Replacements in a minibinder against a DUF934 domain-containing protein

The target is a DUF934 domain-containing protein from Gammaproteobacteria.

Target sequence: MPTLVRDLEIVPDAWTLVASGAVPAPVPARAILPFEEWRERRAVLPVGRTGTWVEGDVEAEAVGPHAANLPLIAVHFPAFADGRGLSLGALLRTRYGFDGELRAYGDILPDLAQYLHRSGFDAFVLADRRSAEVAIASVGSITDHYQASVRQPVPAFRRR

Starting binder sequence: QSRRERLRREIELKEERHRQLKDTFYEHLRRQTNGEDREDVREILEDLEDEFYRNMERYRRLLQ

Structure prediction before any mutation:
Amino acid sequence: MPTLVRDLEIVPDAWTLVASGAVPAPVPARAILPFEEWRERRAVLPVGRTGTWVEGDVEAEAVGPHAANLPLIAVHFPAFADGRGLSLGALLRTRYGFDGELRAYGDILPDLAQYLHRSGFDAFVLADRRSAEVAIASVGSITDHYQASVRQPVPAFRRR
Amino acid sequence: QSRRERLRREIELKEERHRQLKDTFYEHLRRQTNGEDREDVREILEDLEDEFYRNMERYRRLLQ
Repeated sequence: MPTLVRDLEIVPDAWTLVASGAVPAPVPARAILPFEEWRERRAVLPVGRTGTWVEGDVEAEAVGPHAANLPLIAVHFPAFADGRGLSLGALLRTRYGFDGELRAYGDILPDLAQYLHRSGFDAFVLADRRSAEVAIASVGSITDHYQASVRQPVPAFRRR
Repeated sequence: QSRRERLRREIELKEERHRQLKDTFYEHLRRQTNGEDREDVREILEDLEDEFYRNMERYRRLLQ
């Protein structure tokens, strides 16, 4: 069973991913709509109740201007070694100031978790609970070690 | 010996995955920014590079 990790914890998934061409009427609460269909309907959707999903190669300029209106953006990873989604996530956080849930799903292996975390992803969907536990352990061991020893939010040479 | 060989192959696989992720990350970043230098995003990948080599160092100690 797919397993959601959010903020490095396994949690129940309250969201429903909706495939292209399958948007229900009415749109359910906490639906993750395909981006084009979300964009077409955004004027009539309840504010802050629906998310969107995109492929990793989507133009950041197409999605980013909508960041303030989205509680969740899910990025699809079609292969475990595809860095396009990582770059997109970083741009959404840094250039567009997205502060909602940034979720990775698709072909996600635990090895990708460190990359996802550092790129600004606070959620990822793993194939099963064991994979999710491995992913959390790989990220948490290094991050917790650094935070416990220094208690700094950002290293001084890396301040924005 | 066969455990060491499996560990070596695992390290090689992780290194190849890292190279692919880095290459596609930079390619996409360059395209999305039209060649603009985004030091803030580039630094994310540089931090990932440091962390990756630190992790590979831990794995290599298991070969000793």

All structures and binding effects described here were computed, and none was measured.

1. The first candidate changed I to M at position 44, in the binder's second helix, where I44 lay against target R118. Predicted binding was essentially unchanged, and the starting sequence remained the best design so far. M44 reached target A90 and S119 instead, while binder V41 lost A90, suggesting a trade of contacts with little net gain.

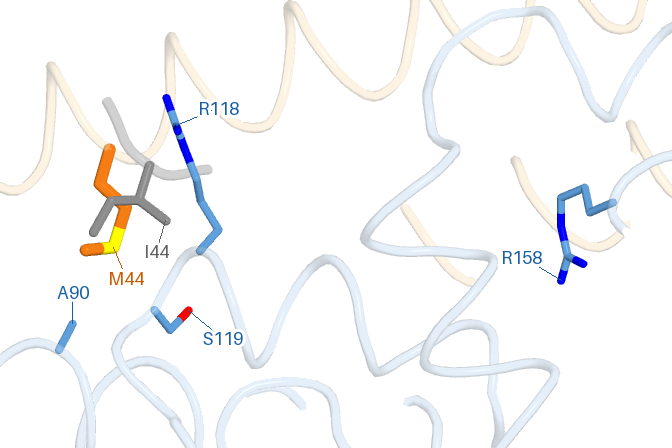
I to M at position 44, with the old side chain in gray, the new one in orange, and target A90, R118, S119 and R158 in blue. In every panel, a dashed line is a polar contact in that particular model; a bond that most other predictions lack is treated as absent in the text.

2. Further along that helix, N55, which only grazed target Q114, was changed to L. This was predicted to impair binding. L55 found no lasting partner, so it may have exposed a hydrophobic group without any packing in return.

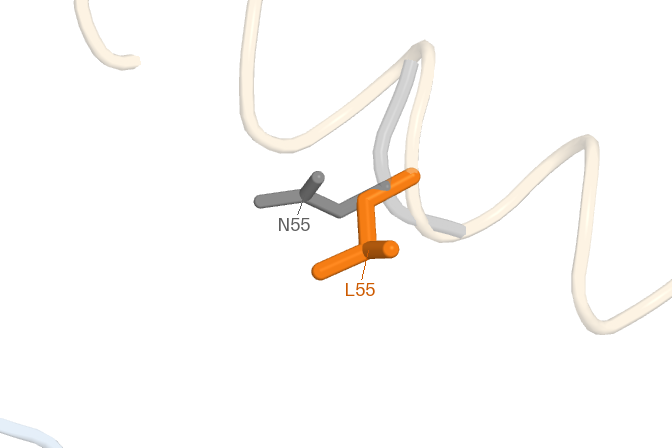
N to L at position 55, with the old binder overlaid on the new pose and no target residue near enough to show.

3. This candidate combined F to W at position 25 with Q to T at position 32. In the first helix, F25 rested on target G83, L86 and S87; in the loop, Q32 hydrogen-bonded to the backbone of target V58 and A60 and touched E59 and L91. The pair was predicted to impair binding. W25 bonded to the target's G83 backbone and reached Y115, but T32 merely brushed E59 and the binder shifted. Either the larger ring or the shorter loop residue could have been responsible.

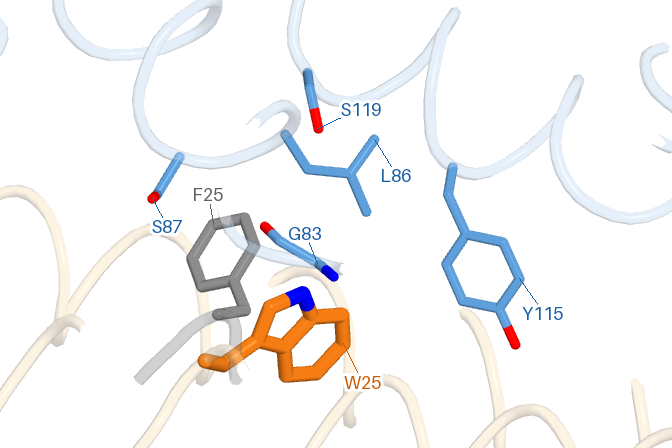
F to W at position 25, with target G83, L86, S87, Y115 and S119.

4. Next came H to V at position 28, R to A at position 38 and I to W at position 44. H28, in the first helix, hydrogen-bonded to target S87 and the backbone of G56 and R84, and touched L88. Binder R38 sat near the similarly charged target R95, and I44 met target R118. Together, the replacements were predicted to impair binding severely. No reliable complex emerged, leaving the cause open, although valine cannot supply histidine's side-chain hydrogen bonds.

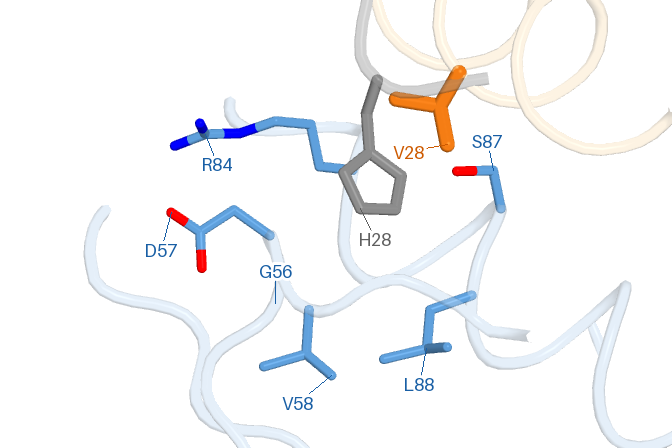
H to V at position 28, with target G56, D57, V58, R84, S87 and L88.

5. The replacements here were F to Y at position 25, T to N at position 33 and E to Q at position 51. F25 covered target G83, L86 and S87, loop residue T33 skimmed target L91 and R95, and E51, in the second helix, formed a salt bridge with target R118. Predicted binding was impaired. Y25 kept the same partners, N33 had no steady ones, and neutral Q51 lay against target Y115 and R118. The lost salt bridge and added hydroxyl were both plausible costs.

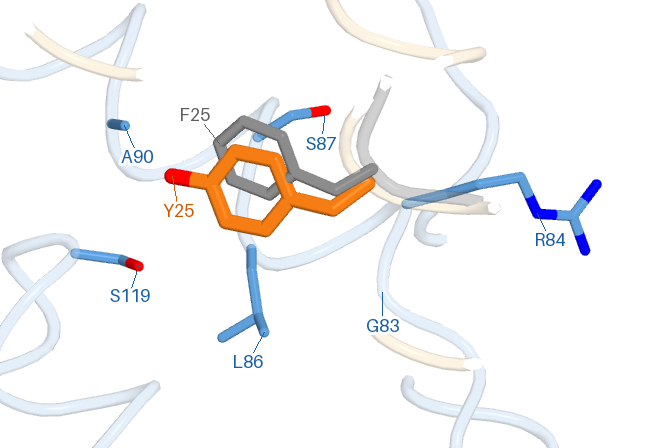
F to Y at position 25, with target G83, R84, L86, S87, A90 and S119.

6. Returning to the residue that grazed target Q114, this candidate changed N to A at position 55. Binding was predicted to stay about the same, and the replacement was not kept. A55 made no steady contact, implying that asparagine contributed little and that leucine had brought a penalty of its own.

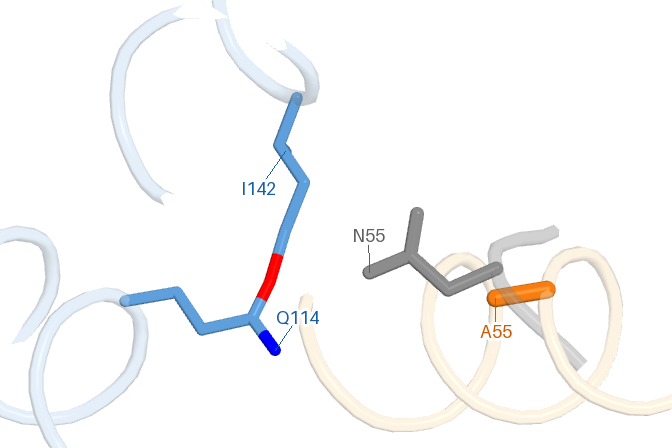
N to A at position 55, with target Q114 and I142.

7. This candidate changed Q to E at position 20, L to N at position 21 and Q to M at position 32. Q20 touched target A81, L21 nestled among target A81, D82, L112 and Y115, and Q32 bonded to the target's V58 and A60 backbone. A large impairment of binding was predicted, and the binder could not be placed reliably. Putting a polar group in leucine's largely hydrophobic site and removing the loop's amide might both have hurt.

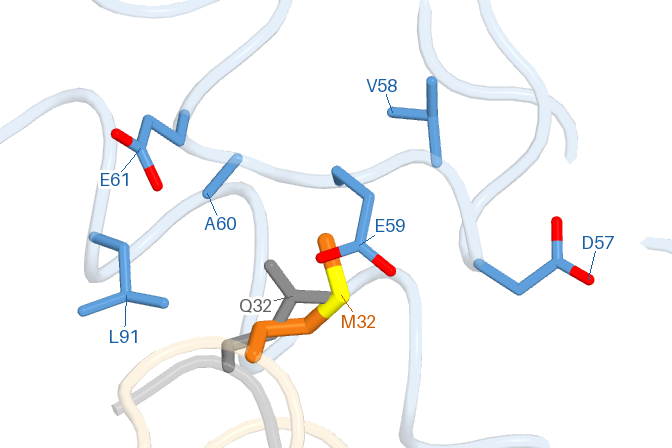
Q to M at position 32, overlaid on the earlier pose, with target D57 through E61 and L91.

8. The first helix received K to R at position 14, R to K at position 17 and F to Y at position 25. K14 and R17 both formed salt bridges with target D111, R17 also touched target F80, and F25 lay on target G83, L86 and S87. The combination was predicted to impair binding. R14 kept its bridge, whereas K17 retained only F80. As in candidate 5, Y25 held its partners while binder L21 lost target D82 and L112, hinting that tyrosine disturbed nearby packing.

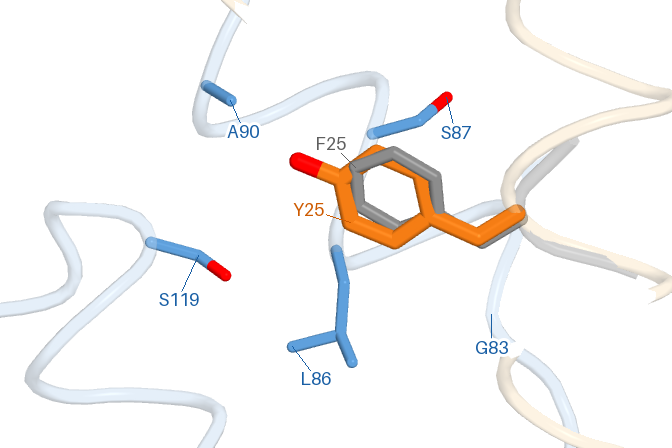
F to Y at position 25, with target G83, L86, S87, A90 and S119.

9. Neighboring replacements changed T to S at position 24 and F to M at position 25. T24 hydrogen-bonded to the target's G83 backbone, beside F25 on G83, L86 and S87. The pair was predicted to improve binding and became the best design so far. Both new residues kept these contacts, while binder H28 moved its backbone bonding to target V58. Slimmer side chains may have settled better against the glycine, though neither replacement was tested alone.

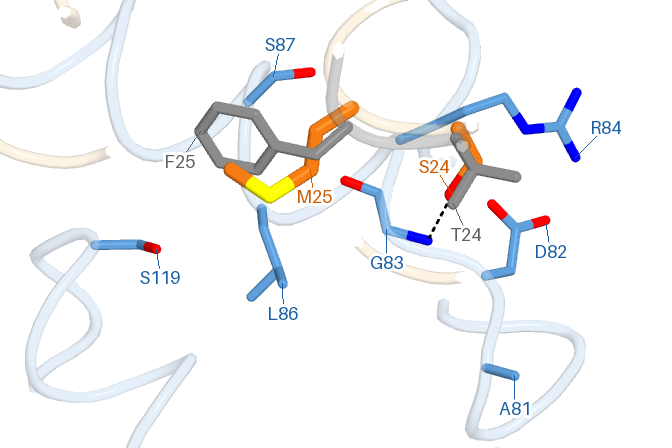
T to S at position 24 and F to M at position 25, with target A81 through R84, L86, S87 and S119.

10. In the second helix, D40, which by now formed a salt bridge with target R95, was changed to N. The prediction was sharply impaired binding. N40 hydrogen-bonded to target T94 instead, and binder L29 and Q32 lost contacts. Since the side chains are similar in size, the negative charge probably helped hold this region in place.

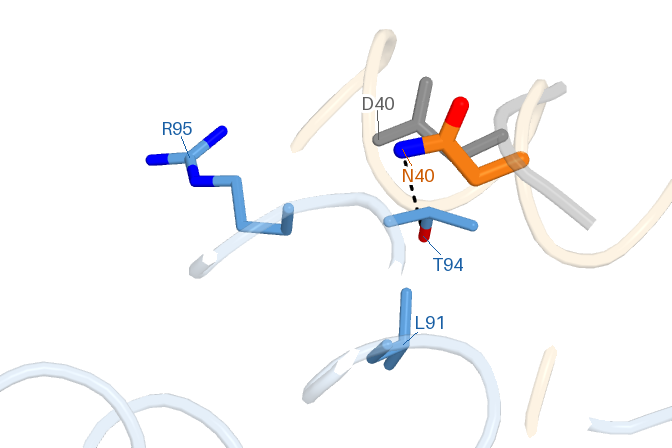
D to N at position 40, with target L91, T94 and R95.

11. Early in the first helix, this candidate changed E to Y at position 10, which had no steady target partner. Binding was predicted to improve, making this the best design so far. Y10 settled against target Y146, as did binder L7. The aromatic ring likely extended the interface onto an unused surface.

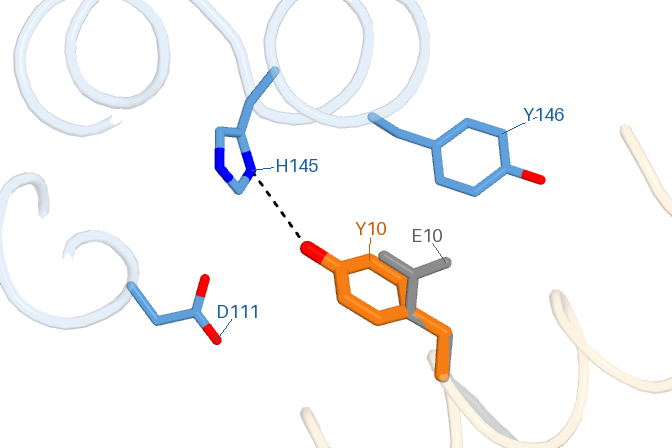
E to Y at position 10, with the old binder overlaid on the new pose, and target D111, H145 and Y146.

12. This candidate changed R to E at position 3, R to V at position 17 and F to H at position 52. R3 had no lasting contact, R17 touched target F80 and formed a salt bridge with D111, and F52 grazed target Y115. The set was predicted to improve binding and was carried forward. E3 brushed target Y146 and V150, V17 kept F80, and H52 still grazed Y115. Binder positions 14 and 17 both lost their bridges to D111, so the contacts did not explain the gain.

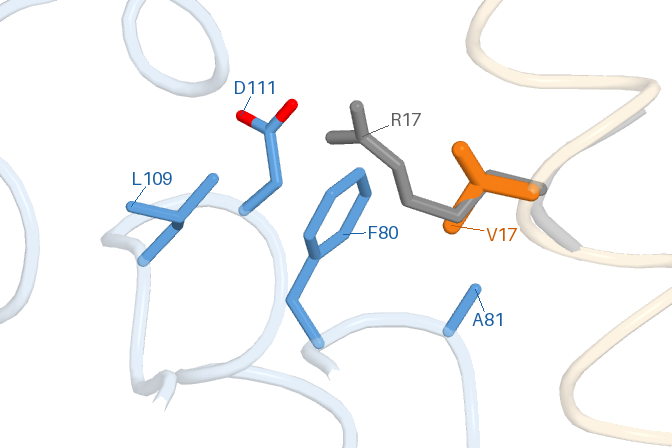
R to V at position 17, with target F80, A81, L109 and D111.

13. The next replacement was H to D at position 28. H28 now lay among target D57, R84, S87 and L88, bonding to S87 and the V58 backbone. Predicted binding was greatly impaired. D28 kept only R84 and S87, and binder L29 lost its packing. Aspartate probably filled the site poorly and brought an unwelcome charge near target D57.

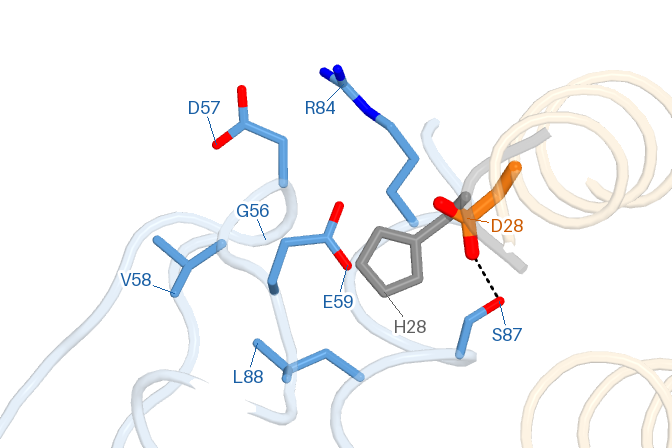
H to D at position 28, with target G56 through E59, R84, S87 and L88.

14. One residue along, the candidate changed L to V at position 29, where leucine rested on target S87 and L91. This was predicted to impair binding. V29 only skimmed S87, apparently too short to reach L91.

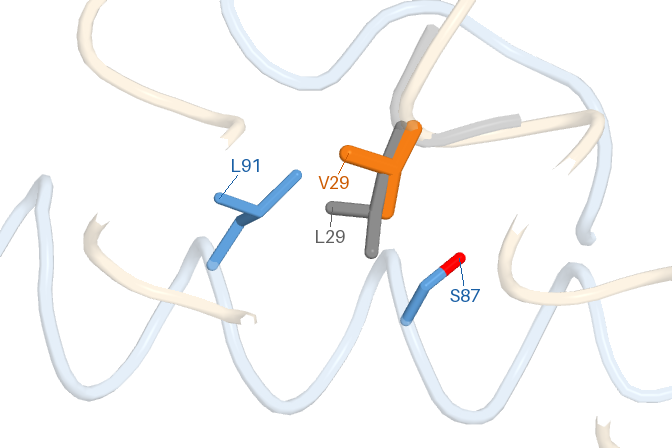
L to V at position 29, with target S87 and L91.

15. The second helix received E to I at position 51 and R to A at position 58. E51 paired with target R118, and R58 leaned on target I142. Impaired binding was predicted. I51 touched target Q114, Y115 and R118, while A58 lost contact. The new packing seemingly did not offset the combined losses.

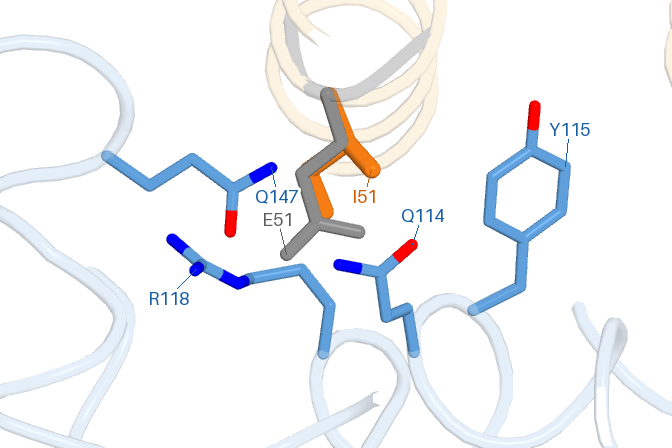
E to I at position 51, with the old binder overlaid on the new pose, and target Q114, Y115, R118 and Q147.

16. This candidate changed D to N at position 37, E to R at position 51 and R to Y at position 58. D37 touched target L91 and formed a salt bridge with R95, E51 paired with target R118, and R58 met target I142. Predicted binding hardly moved, and the replacements were not kept. N37 retained L91 and hydrogen-bonded to R95, R51 lay against R118 despite their like charges, and Y58 grazed target T143. The contacts did not explain this tolerance, which cast doubt on the importance of the E51 salt bridge.

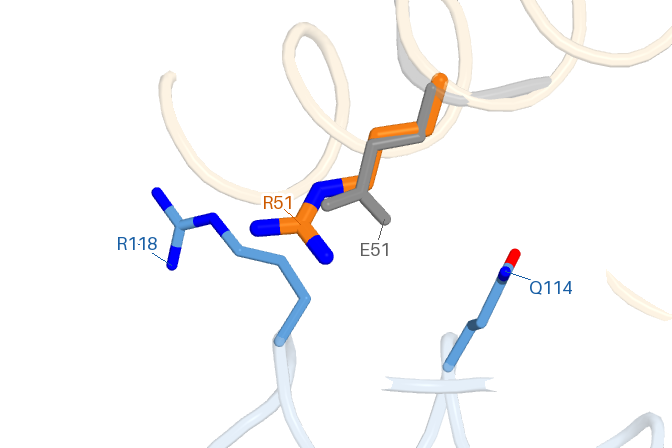
E to R at position 51, with target Q114 and R118.

The best design overall was candidate 12, which carried E3, Y10, V17, S24, M25 and H52. It was predicted to improve binding greatly over the start, with a confidently modelled interface.

Final binder sequence: QSERERLRRYIELKEEVHRQLKDSMYEHLRRQTNGEDREDVREILEDLEDEHYRNMERYRRLLQ

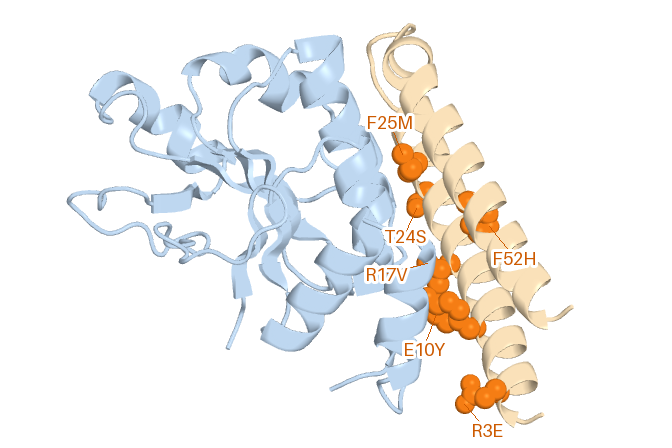
The final complex, with the target in pale blue, the binder in pale orange and the changed side chains as orange spheres.

Against this target, the predictions favored a first helix with an aromatic residue at position 10 for target Y146, and leucines at 21 and 29 for the target's L112/Y115 and S87/L91 surfaces. Histidine at 28 supplied both packing and hydrogen bonds. S24 and M25 were favored as a pair over target G83. Glutamine at 32 linked the loop to the target backbone, though it and L21 were changed only in combinations. In the second helix, the clearest preference was a negative charge at 40 facing target R95, whereas salt bridges to target D111 and R118 appeared less essential.

The predictions argued against aspartate at 28, a shorter side chain at 29, a neutral amide at 40 and leucine at 55. They also disfavored tyrosine or tryptophan at 25, although both always came with other replacements.